Substitutions in an antibody Fv against a Streptomyces tetratricopeptide repeat protein

The target was a tetratricopeptide repeat protein from Streptomyces, or possibly one domain of it: RRVLGEDHPDTLSTAFNLAIDLAELGRTEAARDLGEDTLARRRRVLGEDHPDTLKTARLLELLEATEDVPDIE

The starting Fv, with heavy (H:) and light (L:) chains each numbered sequentially: VH: EVQLLESGGGLVQPGGSLRLSCAASGFTVSSYEMNWVRQAPGKGLEWVSSISPYKGTTYYADSLKGRFTISRDNSKNTLYLQMNSLRAEDTAVYYCARYTILGQMIWGQGTLVTVSS VL: QSVLTQPPSASGTPGQRVTISCTGTSSNIEKNIILSWYQQLPGTAPKLLIYGDIFHASGVPNRFSGSKSGTSASLAISGLRSEDFADYYCGTYDKSLNRLVFGGGTRLEIK

Predicted starting complex, target first:
């Protein structure tokens, strides 16, 4: 991985996909943290109305709605 | 490579019993919600039962009336469905499925249960 | 018992666009609902197409798209191909009942 602060579209796509992978594993809070960081960066780089920015925002809405992950230890 | 492989289907008489197995690979079965879903010939998908991750709380469709029991054996990484008091209406392909909180779902290939005299 | 209603069939010609609807029977289902779409080719197990209302499962082309508004969701398939002949199901997880709920399925015919 190149740079934590890098806002290149490919880096942001990797971060978005990792957030989805974390959520699939039941790591909802980690997924949410990464998604929030990715959303902030996509808003800055791509703008608020860009499809990838909107997709990232939707992911966070869904993760918030599922914050009660049952029986995860 | 995540895989689910069902087995144990077959022909059984009404009132009989059958145990279905679902061998999981590529993930730990106890870390995910596992489900049984069935599909009668020419019909749609019908949820049957689920078992929660870790704690293993079980849930069942109301139509089963306590005739089926879902379980898992973590040492074999395998999900089971014990079916008792089988009826003709239970004839279906039974699928094992893994569900996650974003609505992702991995399906097995299914195993056919035929309940007939 | 939650019901998701789909038309029993839909049809289109190669290259065209078709939309398959999925409608809930009450507002308690659409609140905080995560909706998925499944494709079932003849004689095969269902396979995930869309999850989280709009996200593509791995390997699913962009010509498949999901949307949801109010009590209704839609699967759109553009650039129809003969291999899209299948049954399509919507599905949700009802958190209050801890169970999956499926629509009745839509058979898509390609001419």
């Amino acid at each position: 991985r190149r740079v934590l602060g890098e806002d290149h579209p490919d880096t942001l796509s990797t971060a978005f996909n990792l957030a989805i992978d974390l959520a699939e594993l039941g790591r909802t809070e980690a997924a949410r943290d990464l998604g929030e960081d990715t959303l902030a960066r996509r808003r800055r780089v791509l703008g608020e109305d860009h499809p990838d920015t909107l997709k990232t925002a939707r992911l966070l809405e869904l993760l918030e709605a599922t914050e009660d992950v049952p029986d995860i230890e | 490579e995540v895989q689910l492989l069902e087995s144990g289907g077959g022909l059984v008489q009404p009132g009989g019993s059958l145990r279905l197995s679902c061998a999981a690979s590529g993930f730990t079965v106890s870390s995910y919600e596992m489900n049984w879903v069935r599909q009668a010939p020419g019909k749609g998908l019908e949820w049957v039962s689920s078992i929660s991750p870790y704690k293993g709380t079980t849930y069942y469709a109301d139509s089963l009336k306590g005739r089926f029991t879902i379980s898992r054996d973590n040492s074999k990484n395998t999900l089971y469905l014990q079916m008792n008091s089988l009826r003709a209406e239970d004839t279906a392909v039974y699928y094992c499925a893994r569900y996650t909180i974003l609505g992702q779902m991995i399906w097995g290939q299914g195993t056919l249960v035929t309940v007939s005299s | 018992q939650s019901v998701l209603t789909q038309p029993p069939s839909a049809s289109g010609t190669p290259g065209q666009r078709v939309t398959i609807s999925c409608t809930g029977t009450s507002s308690n289902i659409e609140k905080n609902i995560i909706l998925s779409w499944y494709q079932q080719l003849p004689g095969t197990a269902p396979k995930l197409l869309i999850y989280g209302d709009i996200f593509h499962a791995s390997g699913v082309p962009n010509r498949f798209s999901g949307s949801k508004s109010g009590t209704s969701a839609s699967l759109a398939i553009s650039g129809l191909r003969s291999e899209d002949f299948a049954d399509y199901y919507c599905g949700t997880y009802d958190k209050s009942l801890n169970r999956l709920v499926f629509g009745g399925g839509t058979r898509l015919e390609i001419k």

All structures and binding changes here are predictions of a computational model, not experimental observations.

The first mutant, L to V at position H:102 in CDR-H3, was predicted to bind more weakly than the starting design. The leucine had rested against A23, L59 and L63 of the target (whose residues carry no prefix), and with valine no reliable complex emerged. Valine is also hydrophobic but shorter, so it probably could not reach as well into this patch between helices.

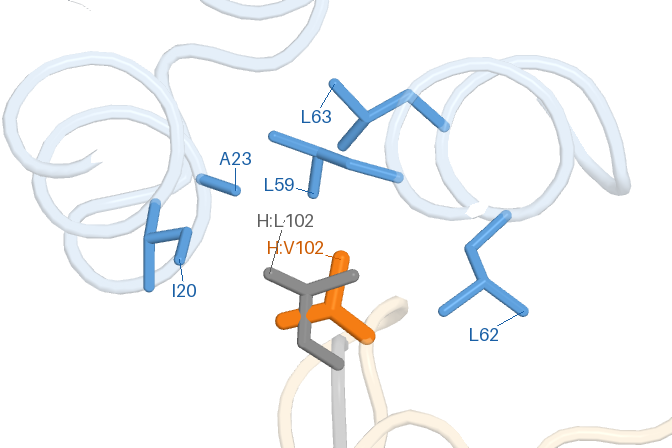
L to V at H:102 near target I20, A23, L59, L62 and L63, with the old side chain gray, the new one orange and target residues blue. In every panel, a dashed line is a polar contact in that particular model; the discussion ignores those that don't recur across predictions.

Y to E at framework position L:51 made predicted binding much weaker. The tyrosine had lain against I20, and the mutant could not be placed on the target with confidence. Trading an aromatic ring for a negative charge likely suited neither that hydrophobic contact nor the nearby acidic E24.

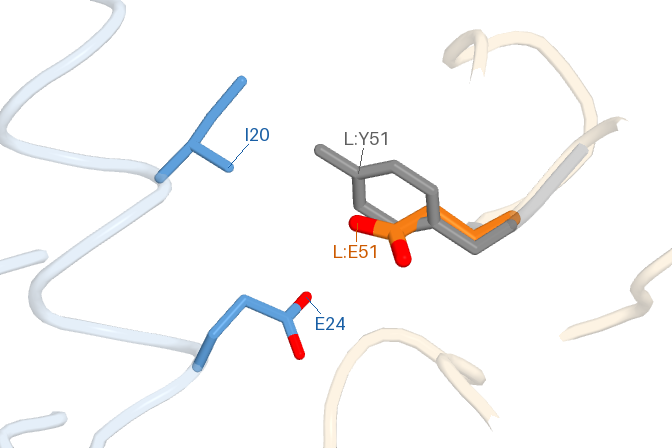
Y to E at L:51, with target I20 and E24.

S to N at position H:52 in CDR-H2 was predicted to be neutral. The serine had only grazed D71, and the asparagine made no lasting contact. Elsewhere, H:K55 met E73, and E24 exchanged its salt bridge with H:R98 for a hydrogen bond with H:Q104. The starting design remained the running best.

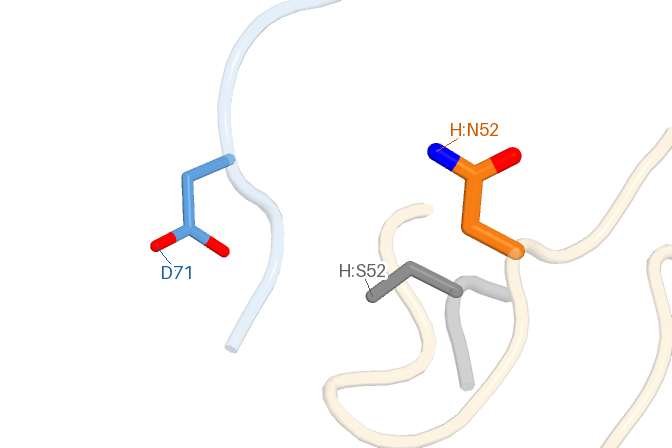
S to N at H:52, with target D71.

With F to L at position L:55 in CDR-L2, predicted affinity was higher, and this mutant became the running best. The phenylalanine had touched F16, K55, R58 and L59, whereas the leucine kept only K55 and R58, and L:Y51 left I20. However, H:T100 gained a hydrogen bond to E24, H:Y32 bonded to that residue's backbone, and H:L102 packed against it. The smaller side chain may have let the heavy chain settle more closely around E24.

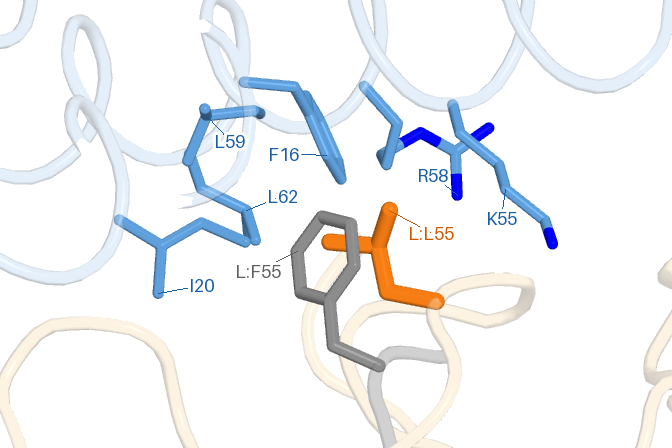
F to L at L:55, with target F16, K55, R58 and L59.

T to I at position H:100 in CDR-H3 was predicted to bind far worse than the running best. Isoleucine still touched E24 but had no hydroxyl to hydrogen-bond with it, and H:L102 lost I20, A23 and E24. A small polar residue here seemed both to satisfy the carboxylate and to keep the neighboring leucine seated.

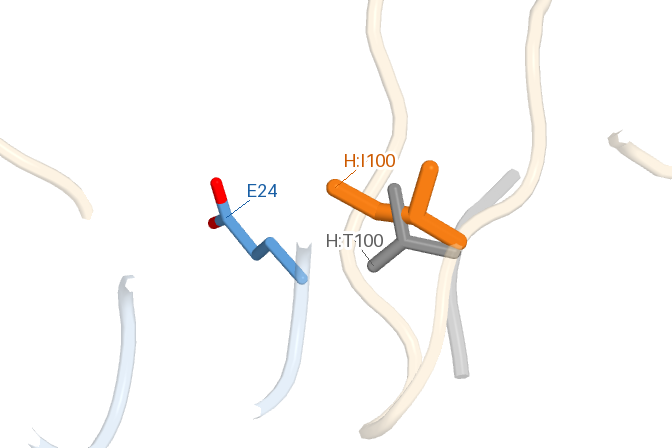
T to I at H:100, with target E24.

Next door, I to K at position H:101 left predicted affinity about the same. The lysine preserved the packing on T66 and added a hydrogen bond to T28. H:Q104 also bonded to E24, but H:L102 lost I20, so gains and losses may have cancelled. The substitution was not kept.

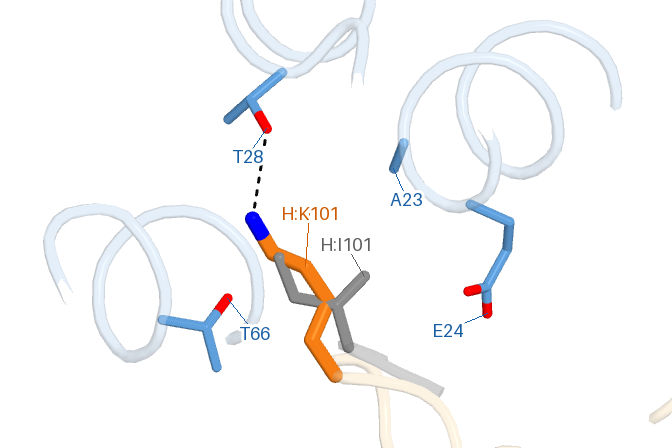
I to K at H:101, with target A23, E24, T28 and T66.

A double mutant, Y to L at position H:32 in CDR-H1 and L to Y at position H:102, had much lower predicted affinity. H:L32 lost the bond to the E24 backbone, while H:Y102 retained L59, L62 and L63 but gave up I20, A23 and E24. The Fv shifted, and L:I33 came away from E61 and L62. The ring may have been too bulky for the leucine's site, although neither substitution was tested alone.

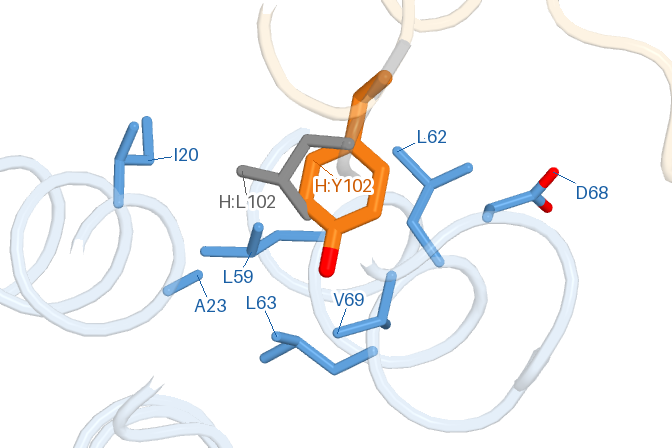
L to Y at H:102, with target I20, A23, L59, L62 and L63.

Y to R at position L:93 in CDR-L3 produced no appreciable change in predicted binding. Neither side chain engaged the target consistently, and new contacts from H:I101 and H:Q104 to E24 brought no net benefit.

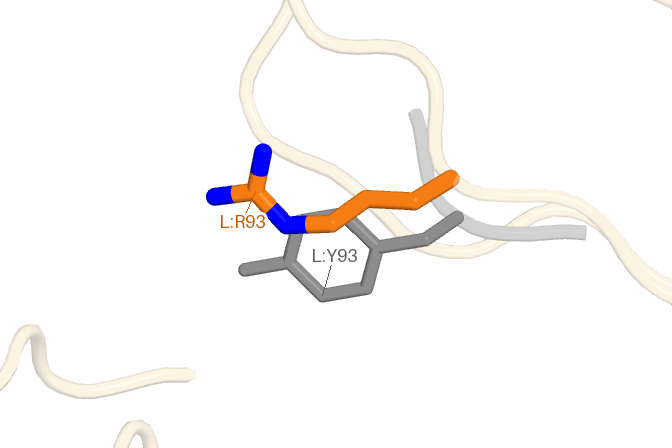
Y to R at L:93, with no target residue close enough to be drawn.

T to K at position H:57 in CDR-H2 was predicted to be neutral. Neither residue held a contact with the target. Adding positive charge against an acidic protein apparently did little without a partner within reach.

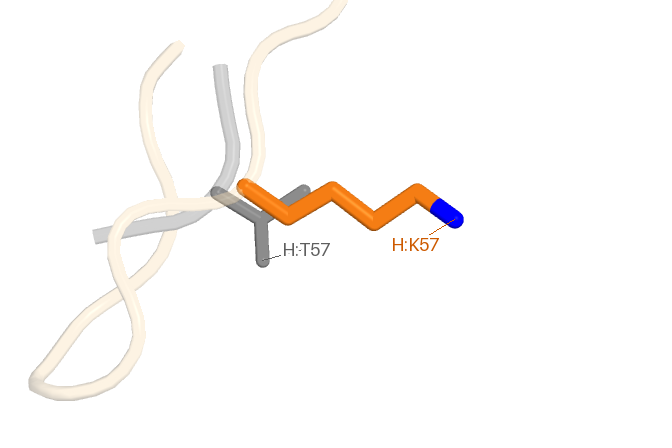
T to K at H:57, with no target residue close enough to be drawn.

T to K at position H:100, combined with G to F at position L:52 in CDR-L2, was predicted to be strongly deleterious. The threonine had bonded to E24 and the glycine backbone to R58, but the mutant had no dependable binding mode. Both substitutions put large side chains where small ones had sat close to the target, so crowding was plausible, though either could have been responsible.

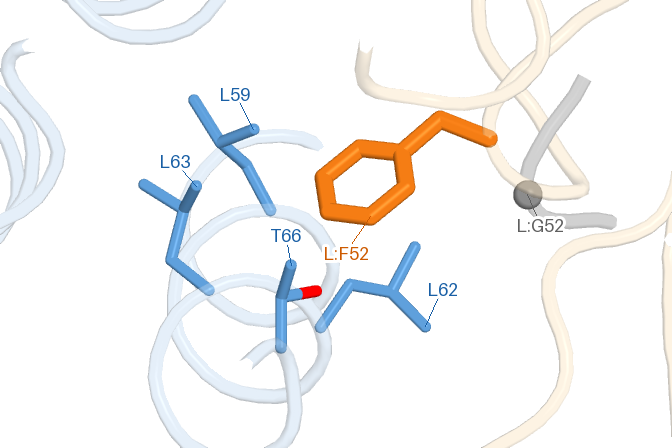
G to F at L:52, with target L59, L62, L63 and T66.

The mutant with L to P at position L:55 was predicted to bind much more weakly. The leucine had packed against K55 and R58, and no convincing complex formed with proline. Because proline restricts the backbone and lacks an amide hydrogen, it may have distorted CDR-L2 as well as shortening the side chain.

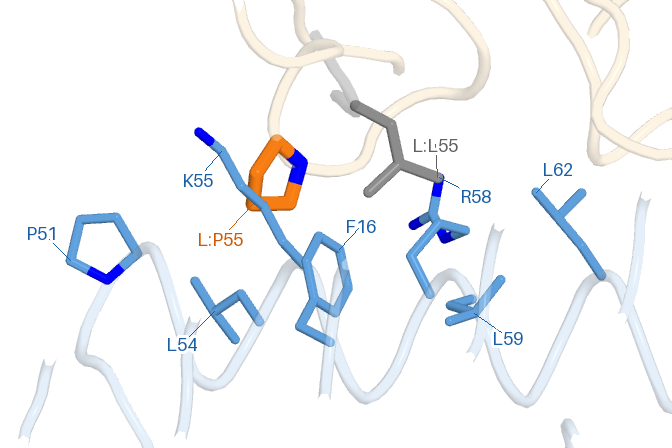
L to P at L:55, laid onto the earlier design's pose, with target F16, K55, R58 and L59.

I to R at position L:34 in CDR-L1 was predicted to bind more tightly and became the running best. The isoleucine had only brushed L62. Arginine packed against L62 and D68 and hydrogen-bonded to the backbone of L62 and A65, while H:K55 and H:T57 picked up D71. Its long, positively charged side chain probably suited the end of this helix, where backbone carbonyls lie near acidic residues.

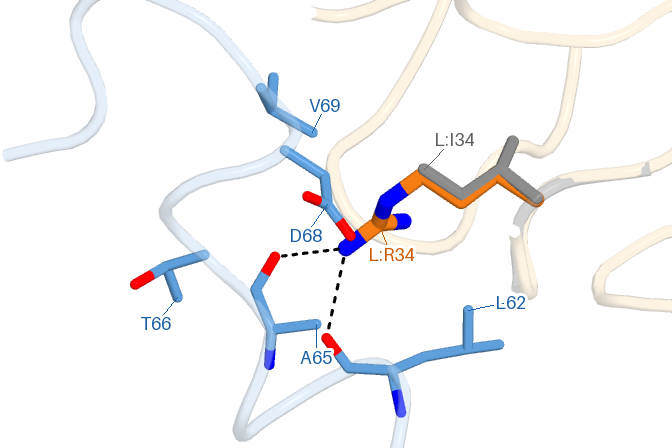
I to R at L:34, with target L62, A65, T66, D68 and V69.

Y to G at position H:32 together with T to S at position H:100 gave stronger predicted binding, and both were carried forward. Glycine gave up the bond to the E24 backbone, while serine kept the hydrogen bond to E24 without the threonine's packing. H:E33 and H:Y99 now reached V69, and H:I101 reached A23. Removing bulk may have allowed a closer fit, but this mutant could not separate the two effects.

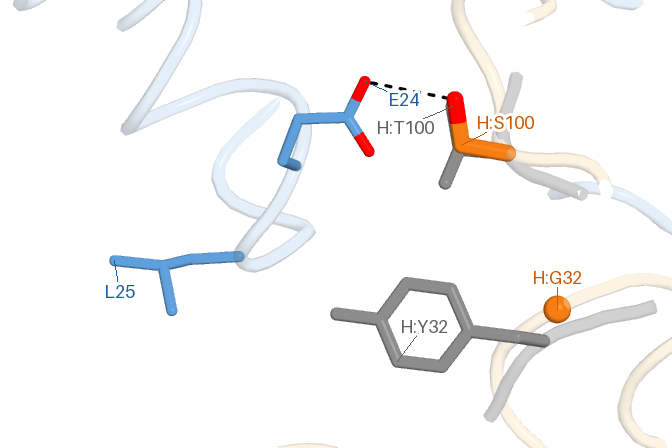
T to S at H:100 and Y to G at H:32, with target E24 and L25.

S to T at position H:100, paired with Y to R at position L:93, left predicted affinity essentially unchanged. Threonine both bonded to and packed on E24, though the H:R98 salt bridge was lost. L:Y93, which by now lay against D68, V69 and P70, gave way to an arginine bonded to the D68 backbone.

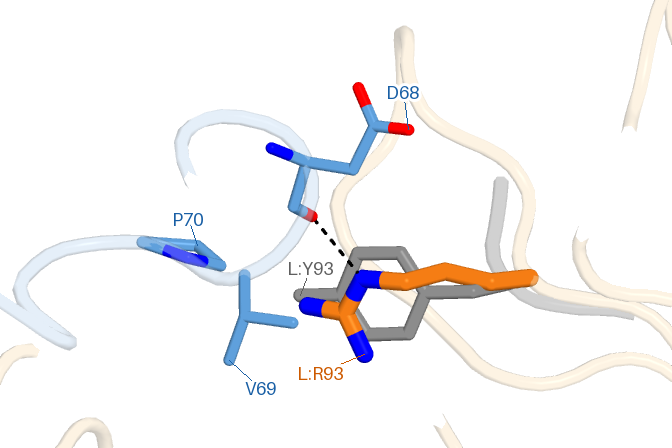
Y to R at L:93 in the double mutant, with target D68, V69 and P70.

Y to R at position L:93 alone was predicted to bind about as well as the running best. A backbone hydrogen bond to D68 again replaced the ring's packing, apparently an even trade. Comparison with the preceding mutant suggested that serine and threonine served similarly at H:100, so the earlier gain may have owed more to H:G32. Neither of these two mutants was kept.

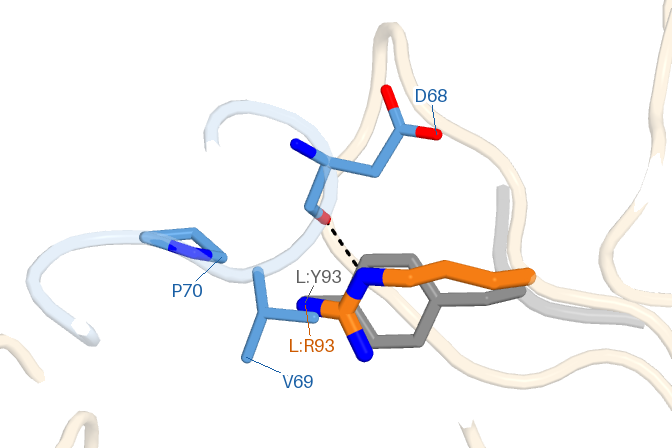
Y to R at L:93 as a single substitution, with target D68, V69 and P70.

The reversion R to I at position L:34 lowered predicted affinity. In the running best, the arginine bonded to the L62 and A65 backbone, packed on L62 and V69, and formed a salt bridge with D68. Isoleucine made only a glancing contact with L62, and H:S52 lost D71. New backbone bonds from CDR-H3 to E24 did not compensate, which supported a direct role for the arginine.

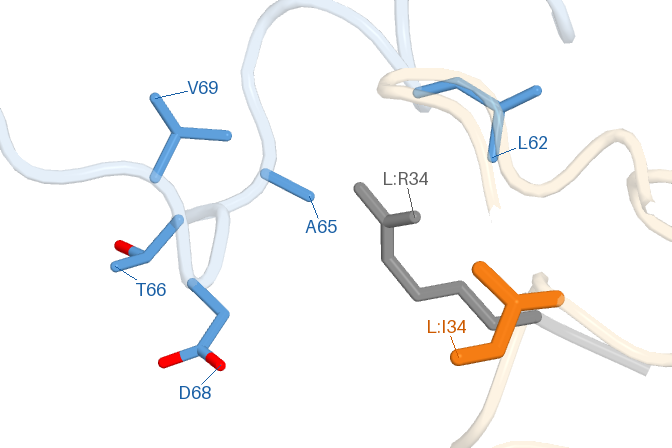
R to I at L:34, with target L62, A65, T66, D68 and V69.

Y to I at position L:51 was predicted to bind far worse. The tyrosine now packed on L62, whereas isoleucine scarcely reached I20 or L62. H:E33 also moved from V69 to P70, and H:S52 lost D71. Since both glutamate and isoleucine fared poorly here, the ring's size and shape seemed to matter beyond hydrophobicity alone.

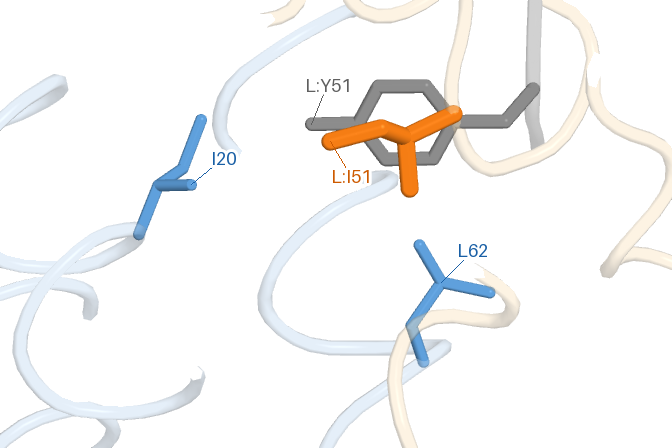
Y to I at L:51, with target I20 and L62.

The best design overall carried Y to G at H:32, T to S at H:100, I to R at L:34 and F to L at L:55. It was predicted to bind much more tightly than the starting Fv, with a confidently modelled interface.

Its sequence was: VH: EVQLLESGGGLVQPGGSLRLSCAASGFTVSSGEMNWVRQAPGKGLEWVSSISPYKGTTYYADSLKGRFTISRDNSKNTLYLQMNSLRAEDTAVYYCARYSILGQMIWGQGTLVTVSS VL: QSVLTQPPSASGTPGQRVTISCTGTSSNIEKNIRLSWYQQLPGTAPKLLIYGDILHASGVPNRFSGSKSGTSASLAISGLRSEDFADYYCGTYDKSLNRLVFGGGTRLEIK

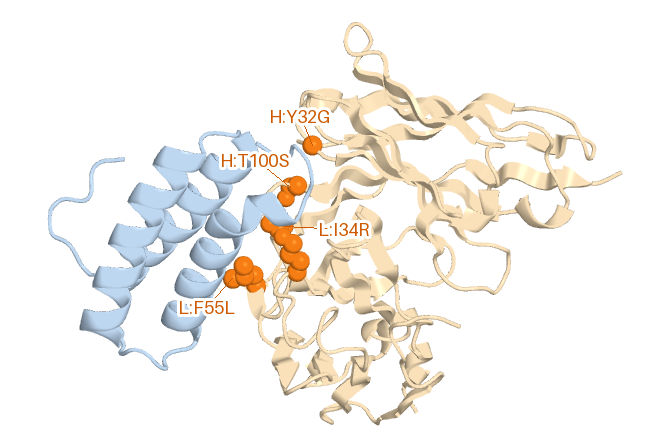
The whole final complex, with the target pale blue, the binder pale orange and side chains that differ from the start as orange spheres.

Taken together, the predictions favored hydrophobic packing on the target's helices, bordered by polar partners for its charged residues. The patch of I20, A23, L59 and L63 suited leucine at H:102, and L62 suited the aromatic ring of L:Y51. E24 called for a small hydroxyl side chain at H:100, supported by H:R98 and H:Q104, and glycine at H:32 accompanied the better fit. Around K55 and R58, leucine was preferred to phenylalanine at L:55, beside the L:G52 backbone bond and the L:D53 salt bridge. Arginine at L:34 served both the L62 and A65 backbone and the charge of D68.

The predictions argued against shortening H:102, removing the hydroxyl at H:100, replacing the ring at L:51, placing proline at L:55 and, less certainly, adding bulk at H:102 or L:52. The substitutions tried at H:52, H:57, H:101 and L:93 made little predicted difference.